Minibinder variants against an Rrf2 family transcriptional regulator

The target was an Rrf2 family transcriptional regulator.

Target sequence: MSNSSRFVVATHVLTNLAVRSDERLSSDRLAWSVNTNPVVIRQLLCSLREADLVDSKRGPTGGFTLAHEPDAITLRDIYEAVEDAEPFCFHTNEPNDECTVGEHIQPVLGELLEPAIQAMLDELDSVTVADVHAEIVETADGDPLEA

Starting binder sequence: SPEYEEEVRRLAREYVRRFIRLLAEYPNYLSPEARRAFDEAWRDFLAALREAIEERLRRRAEAG

Co-folded model of the target and the binder:
């Protein structure tokens, strides 16, 4: 999985949009809701809109909404929209070398890593924004009020 | 080998499920506690994967 804060924050952003599906939320409101820097939120929203995961409208009552139903957006969709690099990134000693994974750097290492990468992507693809929202609701009901 | 592939798929699935639980437990991503929990989950996964890779390479060396 990604250790990127972008993926975690983007997932929370989409979950917030799912919870408030009858509203358009501004980038400032989303930044407040997920307690994150507004600049980061605006960058993420650009990436999410480019990937067709959110829609936006301009104007005084504008803001962002999900582009699809929460049960049609997977964590894999989010990961691919905001993650810039593969989870297992290896560099050579060349000055302009870019991160590569698998066969291009070390064929044996690529063959060993590929099943793990594919399993992570497949599991992400099986989890929707709706599933994450349901898990958050279950956790809230079971924890703070009963302590 | 089939045993290796099954093991790494199991490790990856376990990591993703832990990640989802952490998303529910820590909606405040910026808190130091949340960041430590996500980092620990990732590091545990990488350590387990490294052990699986080392075992696979060791078995290959012994067979050769």
């Amino acid at each position: 999985m990604s250790n990127s804060s972008r993926f975690v924050v983007a997932t929370h952003v989409l979950t917030n949009l799912a919870v408030r599906s009858d509203e358009r939320l501004s980038s400032d409101r989303l930044a407040w809701s997920v307690n994150t820097n507004p600049v980061v939120i605006r960058q993420l929203l650009c990436s999410l809109r480019e990937a067709d995961l959110v829609d936006s409208k301009r104007g005084p009552t504008g803001g962002f909404t999900l582009a699809h139903e929460p049960d049609a957006i997977t964590l894999r969709d989010i990961y691919e929209a905001v993650e810039d690099a593969e989870p297992f990134c290896f560099h050579t000693n060349e000055p302009n070398d870019e991160c590569t994974v698998g066969e291009h750097i070390q064929p044996v290492l690529g063959e060993l890593l590929e099943p793990a990468i594919q399993a992570m992507l497949d599991e992400l693809d099986s989890v929707t924004v709706a599933d994450v929202h349901a898990e958050i609701v279950e956790t809230a009901d079971g924890d703070p009020l009963e302590a | 080998s089939p045993e290796y592939e099954e093991e790494v798929r199991r490790l990856a699935r376990e990591y993703v499920r832990r990640f989802i639980r952490l998303l529910a437990e820590y909606p405040n991503y910026l808190s130091p506690e949340a960041r430590r929990a996500f980092d620990e989950a990732w590091r545990d996964f990488l350590a387990a994967l490294r052990e699986a890779i080392e075992e696979r390479l060791r078995r290959r060396a012994e067979a050769g």

Every structure and binding effect here was computed, and none was measured.

Mutant: Trp42 to Phe; predicted classification: affinity-neutral. In the binder's second helix, Trp42 had rested against the target's Met1, Asn3 and Phe88. The smaller ring only grazed target Phe88 and Phe90, and binder Phe45 lost its contact with target Met120. The full bulk of tryptophan was apparently dispensable, but with nothing gained, the starting design remained the current lead.

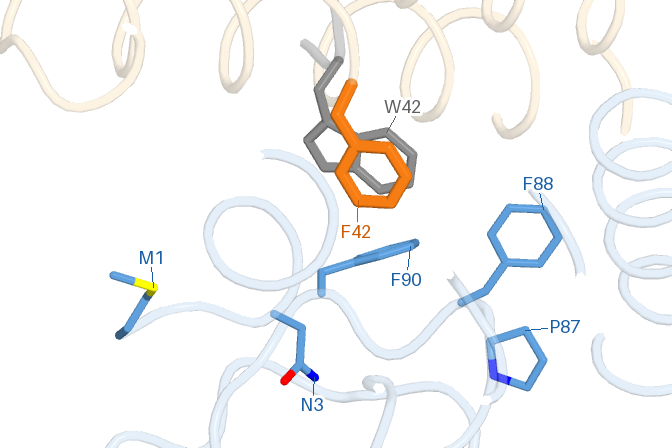
Trp42 to Phe, with the old side chain in gray, the new one in orange, and target Met1, Asn3, Pro87, Phe88 and Phe90 in blue. These views use one predicted model apiece and draw its polar contacts as dashes; some don't hold up in repeat predictions, and the text doesn't count them.

A quick pass on Pro27 to Arg suggested a large loss of predicted binding. Pro27, in the loop between the binder's helices, had only brushed target His12, yet the mutant could not be placed on the target with confidence. Proline restricts the backbone, so its value may have lain in shaping the loop.

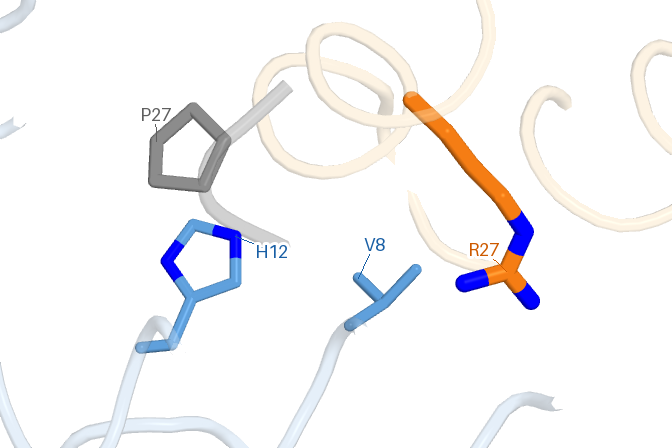
Pro27 to Arg, laid onto the earlier design's pose, beside target Val8 and His12.

Ala24 to Gln with Pro27 to Asn gave a far worse predicted binder. Ala24, late in the first helix, had sat against target Glu135 and Ile136, and no reliable bound arrangement emerged for the mutant. Glutamine may have crowded that spot, or the loop may again have missed its proline; the effects could not be separated.

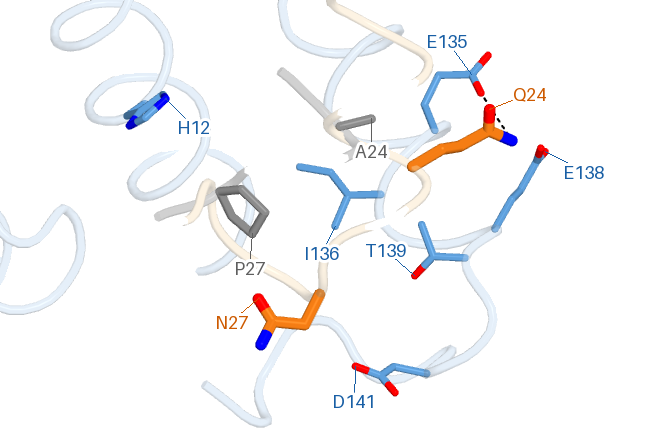
Ala24 to Gln and Pro27 to Asn, with target His12, Glu135, Ile136, Glu138, Thr139 and Asp141.

Mutant: Ile20 to Trp; predicted classification: affinity-reducing. From the first helix, Ile20 had touched target Val127 and Glu135. Tryptophan kept both and also reached Asp131 and Val132, but binder Leu46 came away from target Phe88. The large ring may have won its extra contacts by disturbing how the other helix sat.

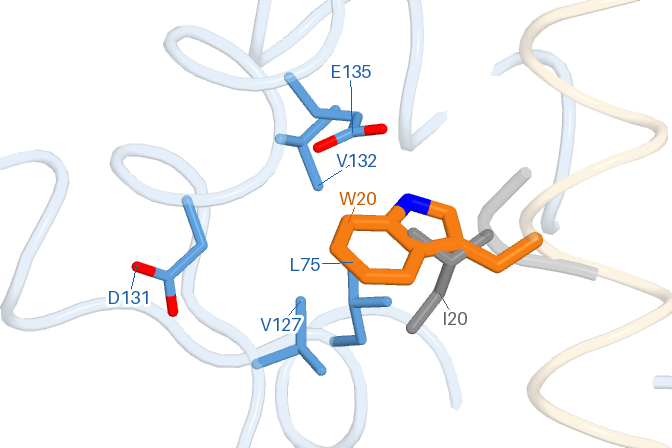
Ile20 to Trp, with target Leu75, Val127, Asp131, Val132 and Glu135.

On a quick pass, Leu30 to Asp seemed to help predicted binding. This loop position traded target Thr36 for Asn35, and binder Tyr26 gained a backbone hydrogen bond to target His12. Meanwhile, binder Asn28 lost its hydrogen bond to target Asn35, and binder Phe45 left target Met120. A short, charged side chain may have suited these polar surroundings in this arrangement of the loop. The mutant became the current lead.

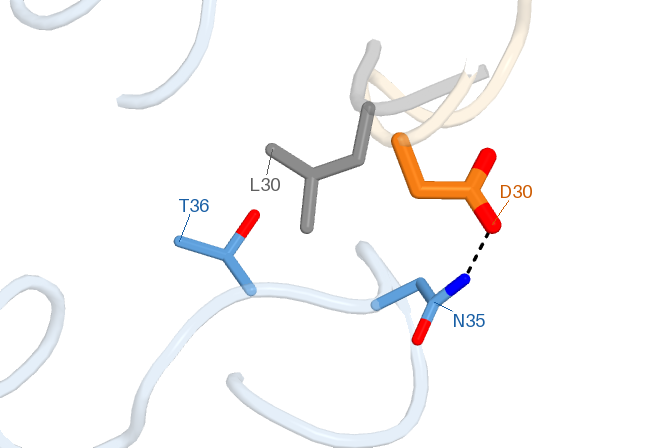
Leu30 to Asp, with target Asn35 and Thr36.

Arg13 to Pro made a better predicted binder. Arg13, in the first helix, had formed a salt bridge with target Glu123, which proline still touched without the charge pairing. Binder Tyr15 and Phe45 both gained contact with target Met120, while binder Tyr4 lost contact with target Pro115. Proline usually strains a helix, but here it may have adjusted the helix enough to improve the packing around Met120. This became the current lead, carrying Pro13 and Asp30.

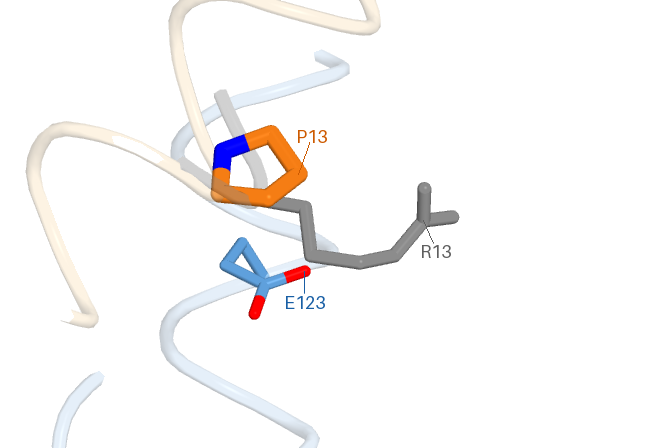
Arg13 to Pro, with target Glu123.

Mutant: Ile20 to Val; predicted classification: affinity-neutral. Valine, one carbon smaller, stayed against target Glu135 but no longer reached Val127. Taken with the tryptophan result, this suggested that the position tolerated trimming better than added bulk. The current lead kept Ile20.

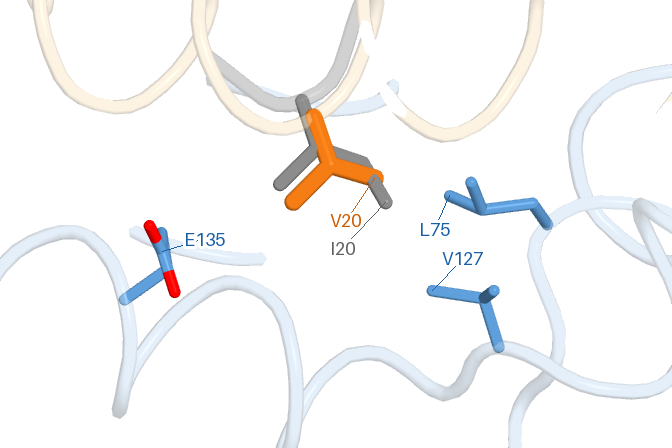
Ile20 to Val, with target Leu75, Val127 and Glu135.

A quick pass on Leu46 to Val pointed to weaker predicted binding. In the current lead, this second-helix leucine lay against target Phe90, which valine scarcely reached. Binder Ala12, Tyr15 and Phe45 all lost contact with target Met120. Valine is shorter and less suited to a helix, and either property could have loosened the neighboring packing.

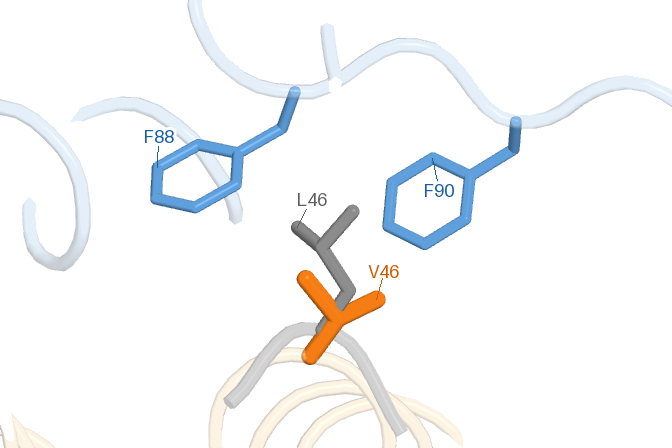
Leu46 to Val, with target Phe88 and Phe90.

Leu46 to Tyr gave a worse predicted binder. Tyrosine kept the contact with target Phe90, and binder Arg60 gained one with target Val108, so the contacts did not explain the decline. Since both a smaller and a larger residue fared worse, leucine's size and shape appeared to suit the site.

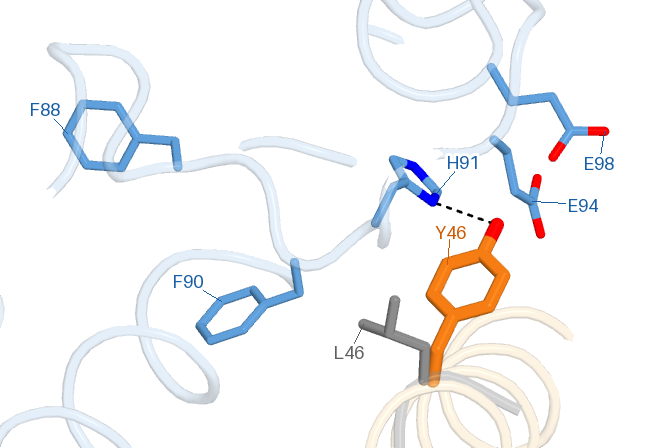
Leu46 to Tyr, with target Phe88, Phe90, His91, Glu94 and Glu98.

Mutant: Phe19 to Met; predicted classification: strongly affinity-reducing. Phe19, in the first helix, had nestled among target Phe7, Val8 and Leu75. Methionine held only Phe7, and a new contact between binder Arg60 and target Val108 did not make up the difference. This hydrophobic patch probably needed a broad, rigid ring to span it, which a slender, flexible chain could not supply.

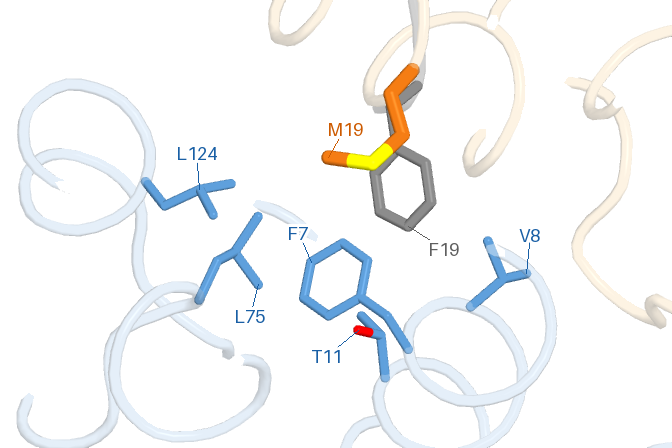
Phe19 to Met, with target Phe7, Val8, Thr11, Leu75 and Leu124.

On a quick pass, Asp30 to His with Ile53 to Trp seemed to hurt predicted binding. The loop residue moved from target Asn35 to Thr36. In the second helix, Ile53 had met target Leu109, Leu112 and Leu113, whereas tryptophan met Glu111 and Leu112. Binder Tyr4 regained target Pro115, but binder Ala12, Phe19 and Phe45 lost target Met120, Leu75 and Phe88, respectively. Tryptophan may have been too large for the leucine cluster, although neither change was tried alone.

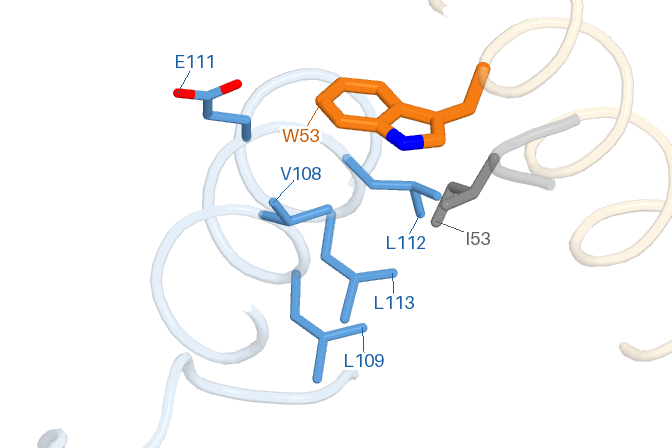
Ile53 to Trp, with target Val108, Leu109, Glu111, Leu112 and Leu113.

Asp39 to Ser with Phe45 to Met made a far worse predicted binder. Both positions lay in the second helix, where Asp39 had only skimmed target Met1, Ser2 and Ser4, while Phe45 had pressed against target Phe88 and Met120. Neither replacement kept a consistent contact with the target. Loss of the aromatic ring seemed the likelier cause, but the paired changes left that unproven.

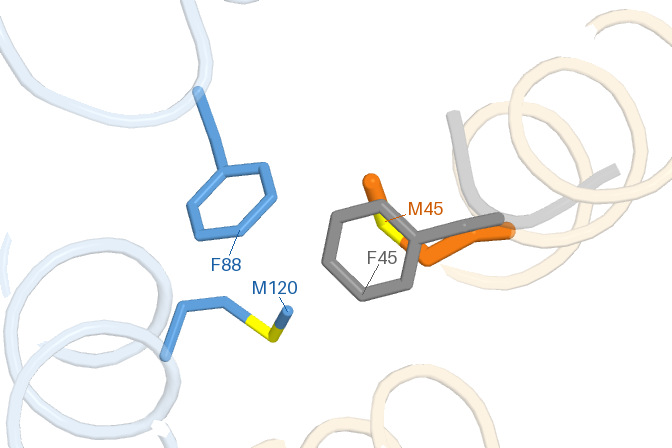
Phe45 to Met, with target Phe88 and Met120.

Mutant: Leu23 to Asn with Tyr26 to Asn; predicted classification: affinity-neutral. Leu23, in the first helix, had leaned on target Thr11, His12 and Val132, and asparagine made only glancing contacts there. Binder Phe19 gained target Thr11, perhaps compensating. The hydrogen bond from loop position 26 to target His12 survived, as a bond made through the backbone can when the side chain is replaced. Neither change was carried forward.

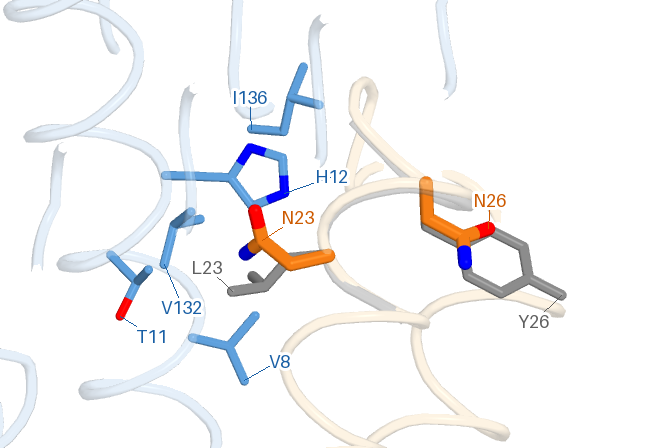
Leu23 to Asn and Tyr26 to Asn, with target Val8, Thr11, His12, Val132 and Ile136.

A quick pass on Val16 to Arg with Tyr29 to Leu suggested severe harm to predicted binding. Val16, in the first helix, had touched target Glu123, and the loop's Tyr29 had covered target Ser5, Val8 and Val9. The mutant yielded no trustworthy model of the complex. A long, charged arginine may not have fitted valine's space despite the nearby glutamate, but losing the tyrosine ring could also have been responsible.

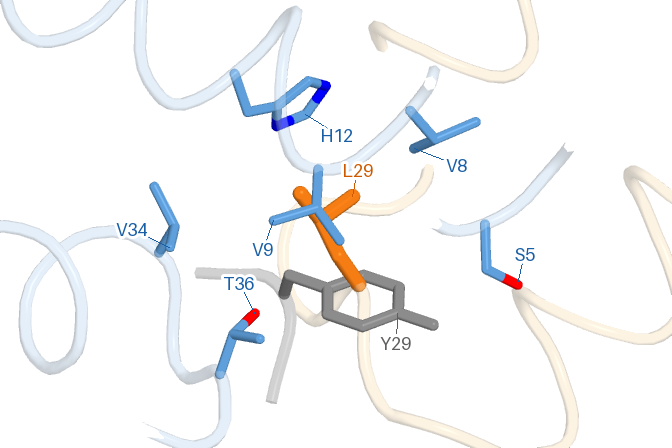
Tyr29 to Leu, with target Ser5, Val8, Val9, His12, Val34 and Thr36.

Tyr4 to Phe gave a worse predicted binder. Near the start of the first helix, Tyr4 had both lain against target Leu112 and hydrogen-bonded to its backbone. Phenylalanine preserved the packing but lacked the hydroxyl needed for the bond, which suggested that the bond itself contributed.

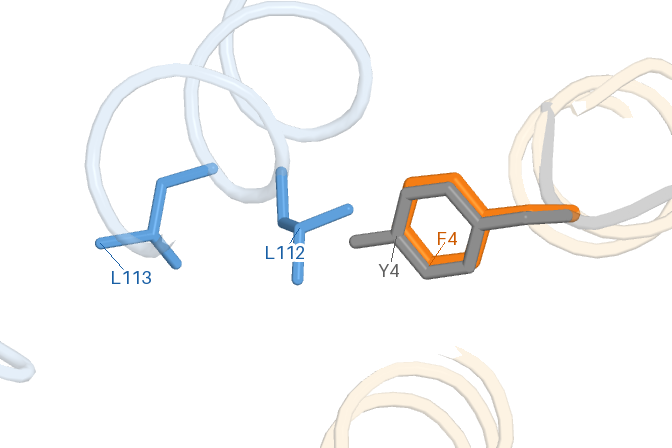
Tyr4 to Phe, with target Leu112 and Leu113.

Mutant: Asp30 to Asn; predicted classification: affinity-reducing. The neutral amide stayed against target Asn35 and added a hydrogen bond to its backbone, but distant contacts shifted. Binder Val8 gained target Ala119 and Met120, binder Ala12 moved from target Ala119 to Glu123, and binder Leu49 lost target Ala116. Binder Tyr4 also lost its hydrogen bond to target Leu112. The local gain may have been outweighed by poorer seating of the helices.

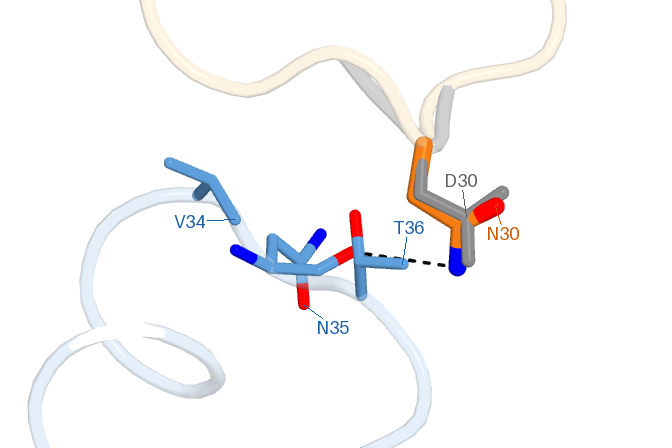
Asp30 to Asn, with target Val34, Asn35 and Thr36.

On a quick pass, Val16 to Asn seemed to hurt predicted binding badly. Valine had sat against target Glu123, whereas the mutant could not be reliably positioned at all. This time the change at position 16 stood alone. In keeping with the earlier arginine mutant, it suggested a need for a compact, nonpolar side chain there.

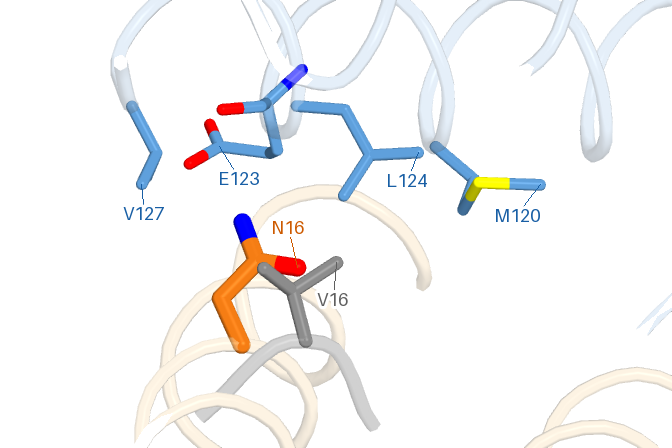
Val16 to Asn, with target Met120, Glu123, Leu124 and Val127.

Asp30 to Leu with Phe45 to Tyr made a far better predicted binder. Tyr45 kept phenylalanine's contacts with target Phe88 and Met120. Where Asp30 had touched target Asn35, leucine lay against target His12 and Val34 and made backbone hydrogen bonds with Ser33 and Asn35. Binder Pro27 gained a backbone hydrogen bond to target Asn16 and a contact with Ile136, and binder Phe19 reached target Thr11, while binder Tyr29 left target Val8 and Val9.

The loop appeared to have settled into a new position. Leucine had earlier fared worse than aspartate, when the binder still carried Arg13 and Phe45, so its value may have depended on the surrounding sequence. Neither change could be credited alone, and both passed into the current lead.

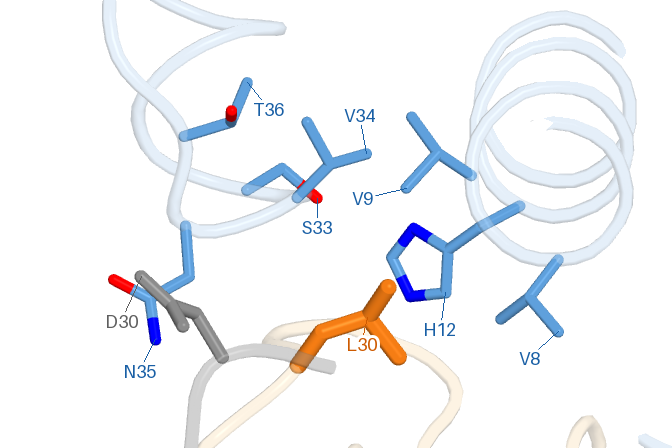
Asp30 to Leu, with target Val8, Val9, His12, Ser33, Val34, Asn35 and Thr36.

That mutant was the best design overall, with a confidently modelled interface and far better predicted binding than the start. Because position 30 had returned to leucine, it differed from the starting binder only by Arg13 to Pro and Phe45 to Tyr.

Final binder sequence: SPEYEEEVRRLAPEYVRRFIRLLAEYPNYLSPEARRAFDEAWRDYLAALREAIEERLRRRAEAG

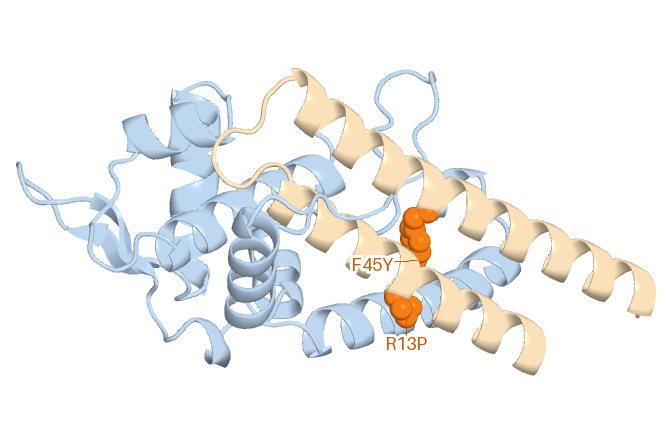
The final complex, with the target in pale blue, the binder in pale orange, and side chains that differ from the start as orange spheres.

Against this target, the predictions favored two helices presenting closely fitted, largely nonpolar side chains. On the binder's first helix, they favored an aromatic ring at 19 for target Phe7, Val8 and Leu75, a compact nonpolar residue at 16, and tyrosine at 4 to bond with the backbone of target Leu112. Proline at 13 was preferred to an arginine that made a salt bridge. On the second helix, they favored leucine at 46 and, on evidence from paired changes only, an aromatic ring at 45 for target Phe88 and Met120 and isoleucine at 53 for target Leu109, Leu112 and Leu113.

In the binder's loop, the predictions favored keeping Pro27, and the best model had backbone hydrogen bonds to target His12, Asn16, Ser33 and Asn35, with leucine at 30 in the presence of Pro13 and Tyr45. They tolerated phenylalanine at 42, valine at 20, and asparagines at 23 and 26 together. They argued against extra bulk at 20, valine or tyrosine at 46, a polar residue at 16, and giving up the ring at 19 or the hydroxyl at 4.